# Shaping a minibinder for 2-phospho-L-lactate guanylyltransferase

The target, 2-phospho-L-lactate guanylyltransferase from Acidobacteriota (possibly one domain of it): MKALLIPVKDPSRGKTRLATILSEEERRLLAWAMLLDVSNAAAQVKSCEGIFVVSSYEPALSHARSLDFDVIEEKAQQSESQSVDAASLSLAGRGFKTVMRLPADLPLVRSEDIEDLLAVKLAPPAALMVPSREGTGTNAILRTPPVVFPSRFGPNSLSLHISEAERAGARCVLEYNPRIALDIDEPCDLVEFISYRVDTHTLDSLHSMGAAARLKSVEEKAGV

The starting binder: MDDDFRMRVPVQSANGREYEIRFRMIPDDSDGNEDDAAKRNRRRIRRLFIILSKLIILILQAR

Predicted starting complex, target first:
């Protein structure tokens, strides 16, 4: 059995590097729009036996239930690694042999991207990792068995996860997918996102809040 | 099928463990300014090459 695991944080506490161009309310709306885009893509996935949202943020749990996702409720917000590993251990106890973590800030992700990752044949112990577009982060990670090594999210997580896989004797596949590679954390990420011109809740939200002009200023200064 | 380019690169770590790098690229084919689209595609190709190089180095240094 394979599970898709989506950890969701309270959006009012995140994306602080976007504060240079977006108000707190605008960051909340953006984070929610991205959750809608990611969860809609996840809802179309057929190659897993469960889709789980792990969160202490009740609106995300209610949204997950409305899509017939399962929920793993946390009492308080934890670190990414704590949330992912505790949820993955719980899923292992329920018979899941494979757990894939997917974050809620990938507004370009499509169900076919997720299906392609789930279809990779991996003889346990193994992991599959999708780097961030800078090559330093881990945007998606699939592990079989579910906590074959501890997760190490945060700065330089990709190298840390590769080291953990080596230490655990786990086979490792690295897949670069430009849609999954684009997580939204800084203004330049939004500039890149808009350049794809994909009809999404995220794009609609950016237009509704009038962020385009602010992002043009970022684009000019970055030398796009 | 919406993917225009897929590739697999086998890499061996210093300990002899075999890794596989898979990657794909999605070209910018928007109906906007053709010169701007071409510039974006060149930037994305350069990024792909940089990322591939970083992944190879990380695998070669894995312990």
């Amino acid at each position: 059995m394979k599970a898709l695991l989506i950890p969701v944080k309270d959006p009012s506490r995140g994306k602080t590097r976007l504060a240079t161009i977006l108000s707190e309310e605008e960051r909340r709306l953006l984070a929610w729009a991205m959750l809608l885009d990611v969860s809609n893509a996840a809802a179309q996935v057929k190659s897993c036996e469960g889709i789980f949202v792990v969160s202490s943020y009740e609106p995300a749990l209610s949204h997950a239930r409305s899509l017939d996702f399962d929920v793993i409720e946390e009492k308080a917000q934890q670190s990414e690694s704590q949330s992912v590993d505790a949820a993955s251990l719980s899923l292992a106890g329920r018979g899941f042999k494979t757990v894939m973590r997917l974050p809620a800030d990938l507004p370009l992700v499509r169900s076919e991207d997720i299906e392609d990752l789930l279809a990779v044949k991996l003889a346990p112990p193994a992991a599959l990792m999708v780097p961030s577009r800078e090559g330093t982060g881990t945007n998606a990670i699939l592990r079989t068995p579910p906590v074959v090594f501890p997760s190490r999210f945060g700065p330089n997580s990709l190298s840390l996860h590769i080291s953990e896989a080596e230490r655990a004797g786990a086979r490792c596949v690295l897949e670069y997918n430009p849609r999954i590679a684009l997580d939204i954390d800084e203004p330049c990420d939004l500039v890149e996102f808009i350049s794809y011109r994909v009809d999404t809740h995220t794009l609609d939200s950016l237009h509704s809040m009038g962020a385009a002009a602010r992002l043009k200023s970022v684009e000019e200064k970055a030398g796009v | 099928m919406d993917d225009d380019f897929r590739m697999r690169v086998p890499v061996q770590s210093a300990n002899g463990r075999e890794y596989e790098i898979r990657f794909r690229m999605i070209p910018d084919d928007s109906d906007g300014n053709e010169d701007d689209a071409a510039k974006r595609n060149r930037r994305r190709i350069r990024r792909l090459f940089i990322i591939l190089s970083k992944l190879i180095i990380l695998i070669l240094q894995a312990r």

The binder's second strand pairs with the target strand R171–Y176. Its helix lies across target L174 and Y176, the P131–G135 stretch and the helix carrying L158, I162 and E166. The binder has 63 residues, so higher numbers always belong to the target.

All structures and binding outcomes here are computational estimates, and none has been measured. Each step tests a binder mutation against the parent sequence, the best design so far.

## The helix and the chain ends

Problem 1. Does I51Q weaken or strengthen the predicted association with the target?

Solution. It weakens it. I51, on the helix, packs against target R133 and Y176. Glutamine still touches Y176 and hydrogen-bonds to the R133 backbone, while binder R47 loses its own bond there. The polar amide is probably a poor substitute for a branched hydrocarbon beside the aromatic ring.

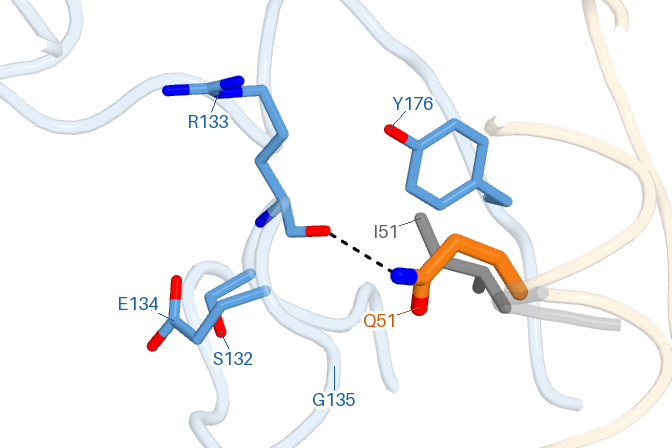
I51Q near target R133, E134 and Y176, with the old side chain gray, the new one orange and target residues blue. Here and below, any dashes link polar atoms that lie close in one sampled model; some don't hold up in repeat predictions, and the text doesn't count them.

Problem 2. Were the binder to carry K54A, how would it be expected to fare?

Solution. Far worse than the parent sequence. K54 reaches from the helix to hydrogen-bond with the backbone of target E134. Alanine has neither the length nor the amine for this, and the variant cannot be placed reliably on the target. The lysine may be an anchor.

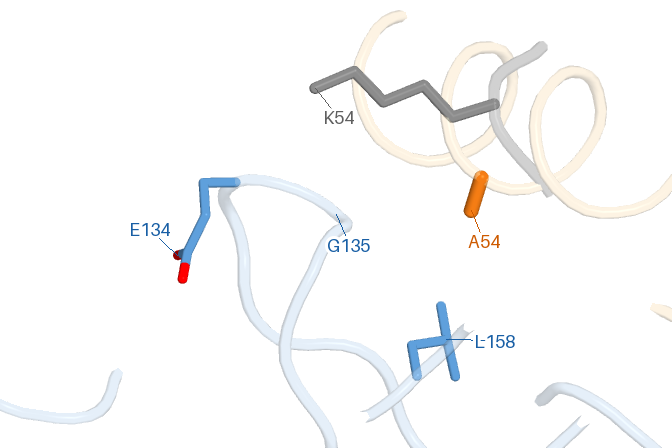
K54A near target E134, G135 and L158.

Problem 3. A binder at least as good as the parent sequence is needed. Is R63K predicted to clear that bar?

Solution. It roughly matches it, so the parent sequence stays. Arginine and lysine at this last position both just graze target E166, and the charge is preserved.

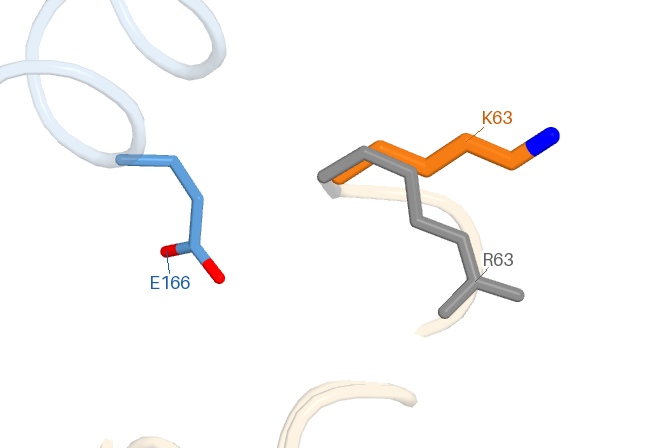
R63K near target E166.

Problem 4. R44S: keep or toss, on predicted binding?

Solution. Either, since little changes; R44 stays. On the helix, it forms a salt bridge with target E192, hydrogen-bonds to S195 and rests on Y196. Serine holds none of these contacts. Binder R43 also lets go of E192, but R47 takes it up, which may compensate.

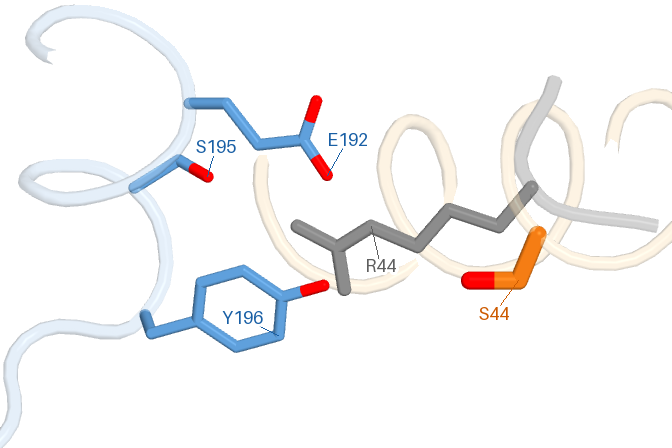
R44S near target E192, S195 and Y196.

Problem 5. In the prediction, does D2N loosen or tighten the association?

Solution. Neither. Position 2 sits in the N-terminal tail, with no lasting target contact as acid or amide. Binder R47 again loses its bond to the target R133 backbone, so that bond seems dispensable.

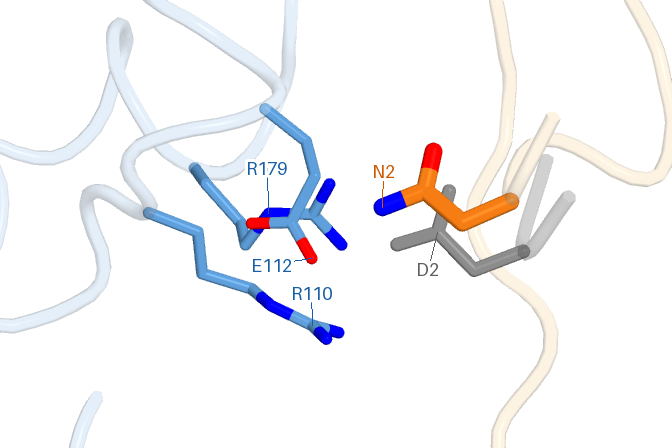
D2N with target R110, E112 and R179.

Problem 6. How would a binder carrying R43E be expected to compare?

Solution. About on par. Reversing this helix residue's charge removes its salt bridge with target E192, and glutamate finds no steady partner. Together with step 4, this suggests that neither arginine is individually needed.

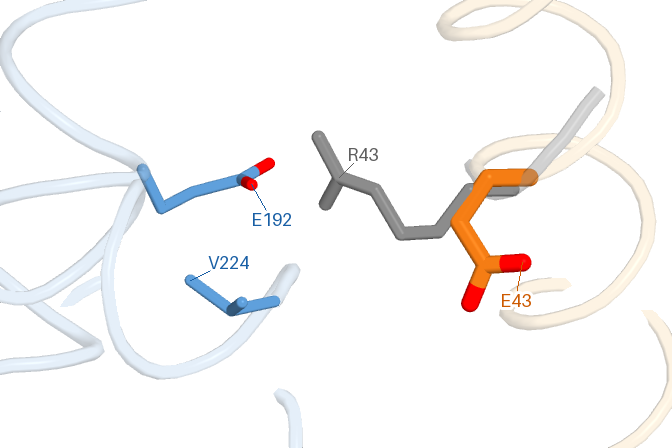
R43E near target E192 and V224.

## Around target E166 and Y176

Problem 7. Is R17H predicted to be at least as good as the parent sequence?

Solution. Yes, and it surpasses it. R17, early in the second strand, forms a salt bridge with target E166 and packs on G169. Histidine instead hydrogen-bonds to E166 and lies against it. Binder E20 gains a backbone hydrogen bond with target C172, extending the strand pairing, and peripheral contacts shift. The compact ring may let the strands settle together better. R17H joins the parent sequence.

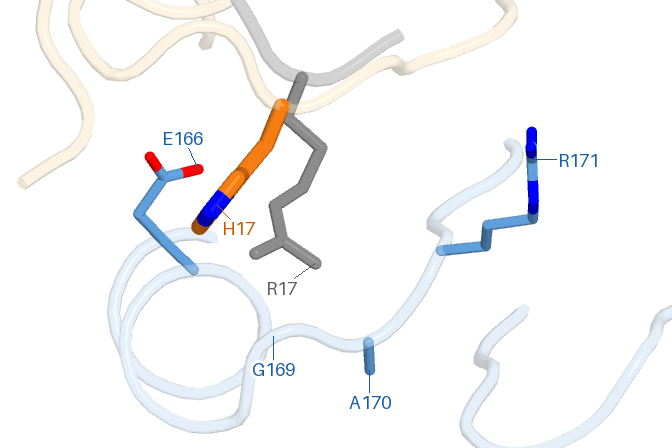
R17H near target E166, G169 and R171.

Problem 8. With H17 in place, is I51Q one to keep or toss?

Solution. Toss; predicted binding worsens. I51 now packs against target E134 and Y176. Glutamine keeps the Y176 contact and again bonds to the R133 backbone. The same result in both backgrounds suggests that this hydrogen bond does not repay the lost hydrophobic packing.

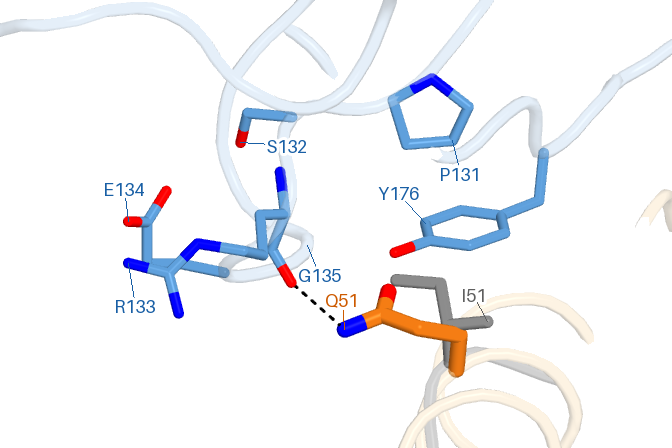
I51Q near target P131, R133, E134 and Y176.

Problem 9. Does S13D weaken or strengthen the modelled association?

Solution. It weakens it greatly. S13, on the first strand, hydrogen-bonds to target E166. Aspartate puts a negative charge beside that carboxylate, and binder N15 and Y19 lose their hydrogen bonds to it too. Repulsion probably disrupts the whole cluster of donors.

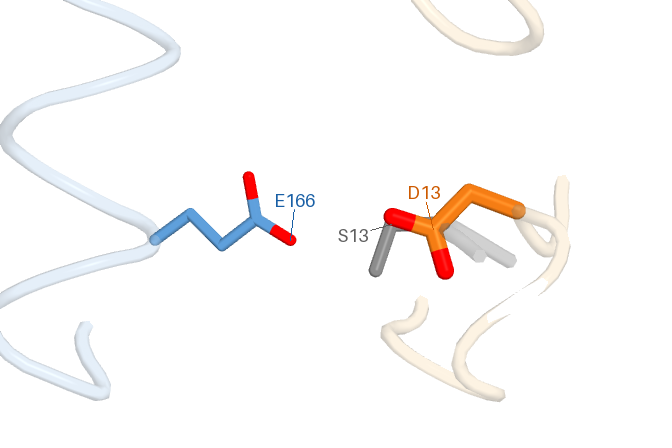
S13D beside target E166.

## The loop between strand and helix

Problem 10. Were the binder to carry P27D, what would be expected?

Solution. Much the same binding. Neither proline nor aspartate holds a target contact from this loop position. A salt bridge from binder D29 to target R110, which appeared with R17H, vanishes at no evident cost.

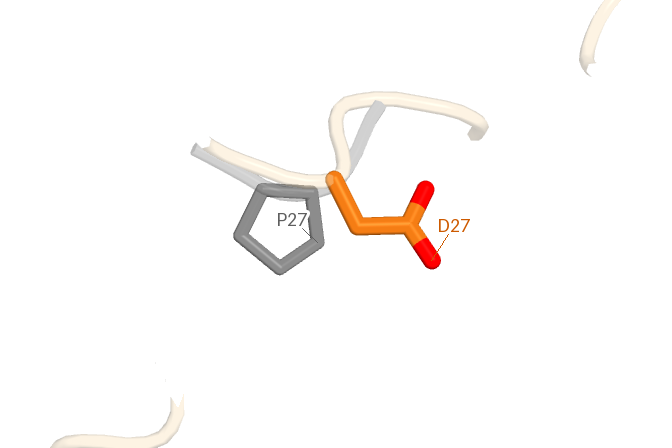
P27D, with no target residue close enough to draw.

Problem 11. Does D28S meet the standard of the parent sequence?

Solution. It is predicted to match it. D28 only brushes target Y196, and serine makes no steady contact. There seems to be little here to lose.

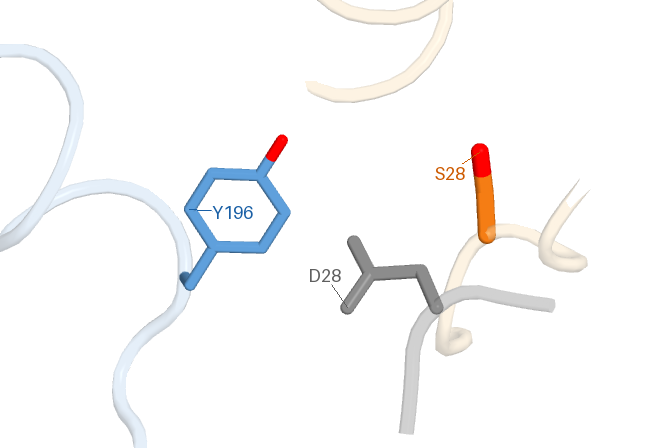
D28S near target Y196.

Problem 12. S30N: keep or toss?

Solution. Either; predicted binding hardly moves, and S30 stays. Serine packs on target Y196, whereas asparagine does not. Binder R44 regains bonds to target E192 and S195, so these outlying contacts may simply trade off.

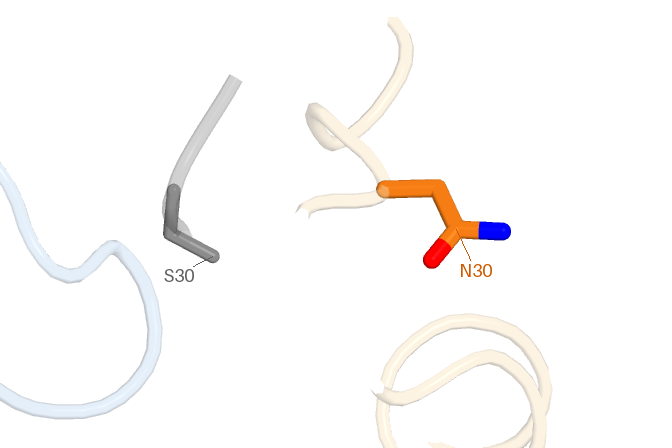
S30N, with the old binder laid onto the new pose and no target residue close enough to draw.

Problem 13. Does D31E strengthen or weaken the computed association?

Solution. Neither. Glutamate keeps the charge and adds reach, yet like aspartate it only skims target R197. No mutation from steps 10 to 13 is carried forward.

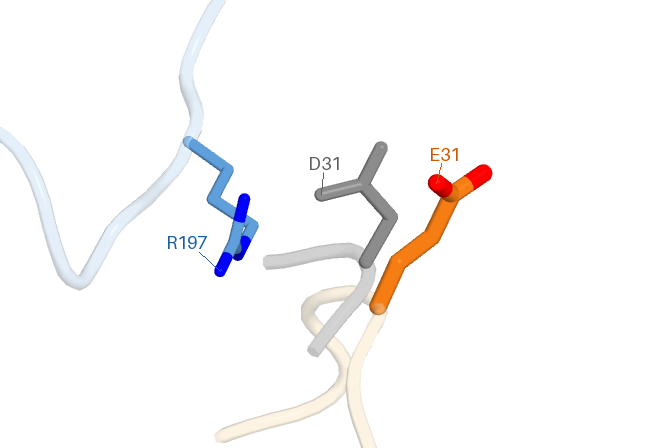
D31E near target R197, with the old binder laid onto the new pose.

## The paired strand

Problem 14. How would the binder be expected to fare with E18I?

Solution. Worse than the parent sequence. E18 lightly touches target R171 and C172, while isoleucine has no steady contact. Losing a loose attraction to R171 could matter, but such faint contacts do not settle the cause.

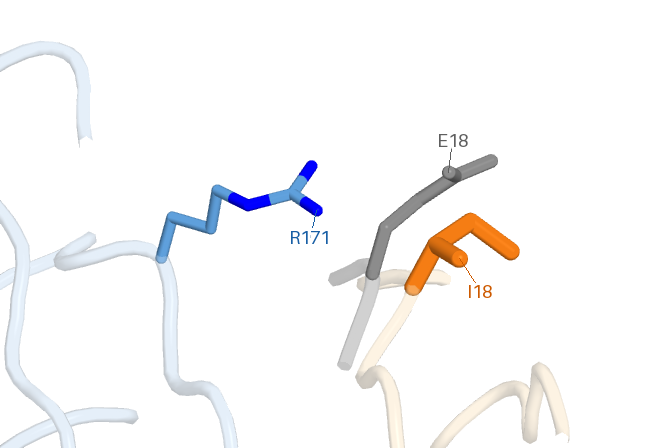
E18I near target R171.

Problem 15. Does F23L clear the bar set by the parent sequence?

Solution. Yes, it is predicted to exceed it. Both phenylalanine and leucine barely reach target Y176, so direct contact does not explain the gain. Elsewhere, binder R24 gains packing on target P178 and R47 regains its bond to the R133 backbone, while contacts from D29 and R40 disappear. The smaller side chain may subtly change how strand and helix sit together. The parent sequence now carries R17H/F23L.

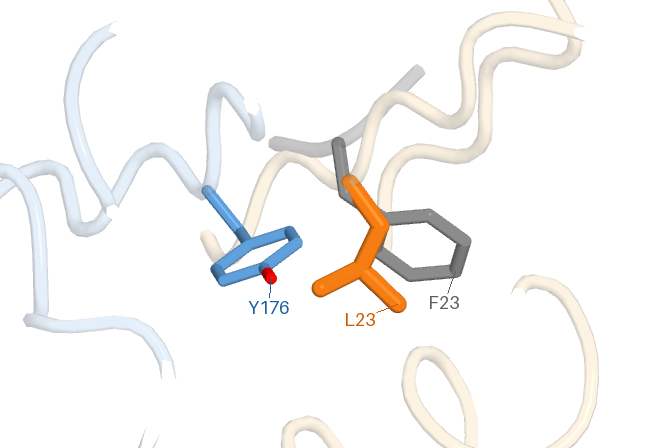
F23L near target Y176.

## The helix face over the target strand

Problem 16. L48A: keep or toss, on predicted binding?

Solution. Either, as the two are about level; L48 stays. Alanine still packs on target Y176, so leucine's extra bulk appears unnecessary. Binder R24 loses its P178 contact, which argues against that contact explaining step 15.

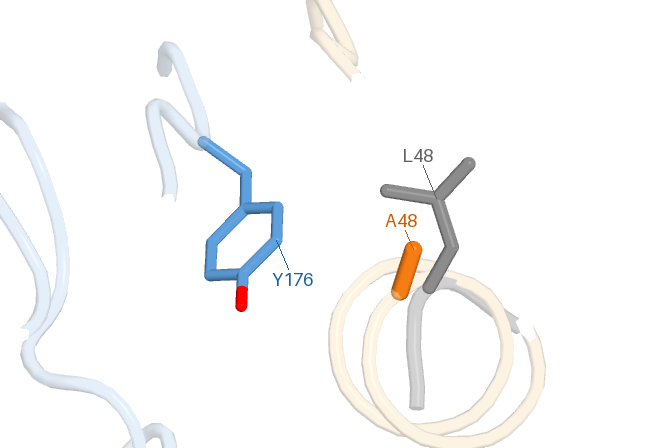
L48A beside target Y176.

Problem 17. Does L55E weaken or strengthen the predicted association?

Solution. It weakens it severely. L55 packs on target P131 and L174, both nonpolar. With glutamate, no trustworthy bound arrangement emerges. A carboxylate here would probably have to shed water without gaining a partner.

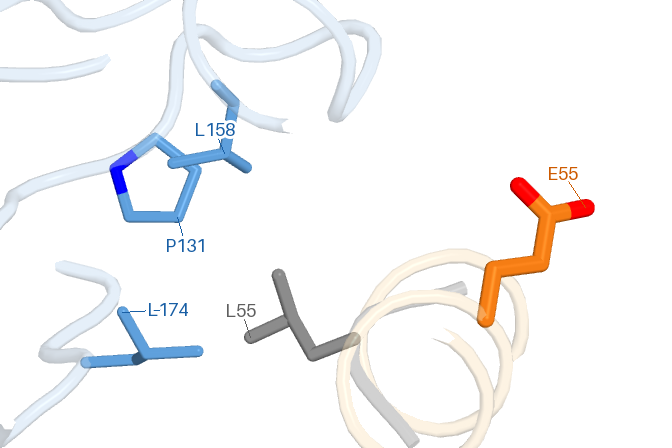
L55E near target P131, L158 and L174, with the variant laid onto the earlier design's pose.

Problem 18. Were the binder to carry K54P, how would it compare?

Solution. It is expected to be far worse. Proline cannot make lysine's hydrogen bond to the target E134 backbone, and the binder's position becomes uncertain. Proline may also distort the helix, but helix-friendly alanine fares badly too, pointing to the missing lysine side chain.

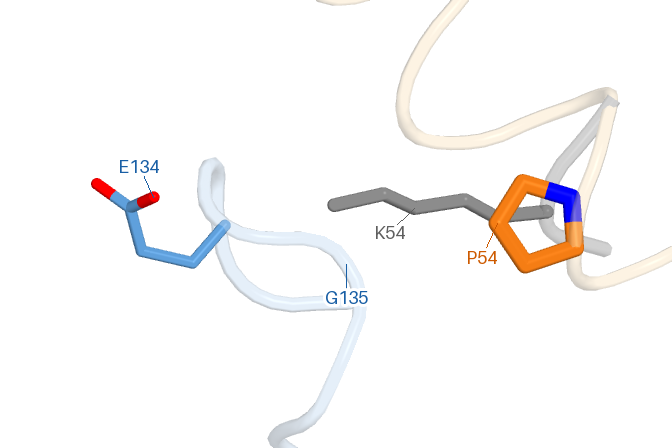
K54P near target E134 and G135.

## The whole interface

The best design carries R17H/F23L. It has a confidently modelled interface and is predicted to bind far better than the start.

Its sequence: MDDDFRMRVPVQSANGHEYEIRLRMIPDDSDGNEDDAAKRNRRRIRRLFIILSKLIILILQAR

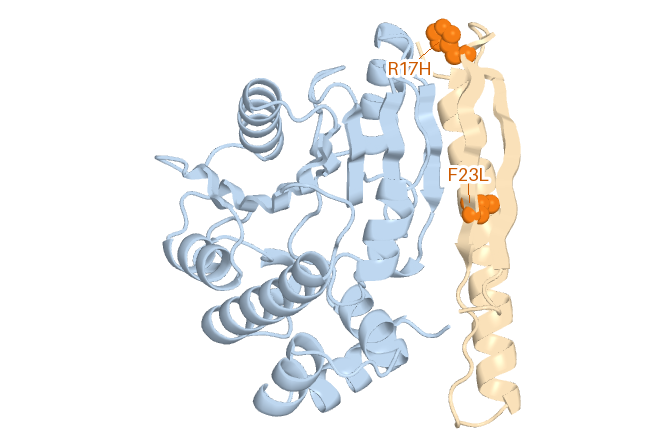
The final complex, with the target pale blue, the binder pale orange and the side chains that differ from the start as orange spheres.

The predictions favor a binder strand that pairs through E20 and R22 with the backbone of target C172, L174 and Y176. Binder R24 continues the pairing and forms salt bridges with target D113 and D116, though these strand residues are untested. Along this strand, glutamate is preferred to isoleucine at 18, and leucine to phenylalanine at 23.

Around target E166, the predictions favor uncharged hydrogen-bond donors: binder S13, N15, H17 and Y19. On the helix, they favor hydrophobic I51 against target Y176, hydrophobic L55 against P131 and L174, and lysine at 54 to reach the E134 backbone. Binder L58 and I59, also untested, extend the nonpolar face.

The mutations to avoid are an acid at 13 or 55, glutamine at 51, and alanine or proline at 54. Binder positions 43, 44 and 48, the chain ends and the loop after the paired strand tolerate the single mutations tried, with no predicted gain.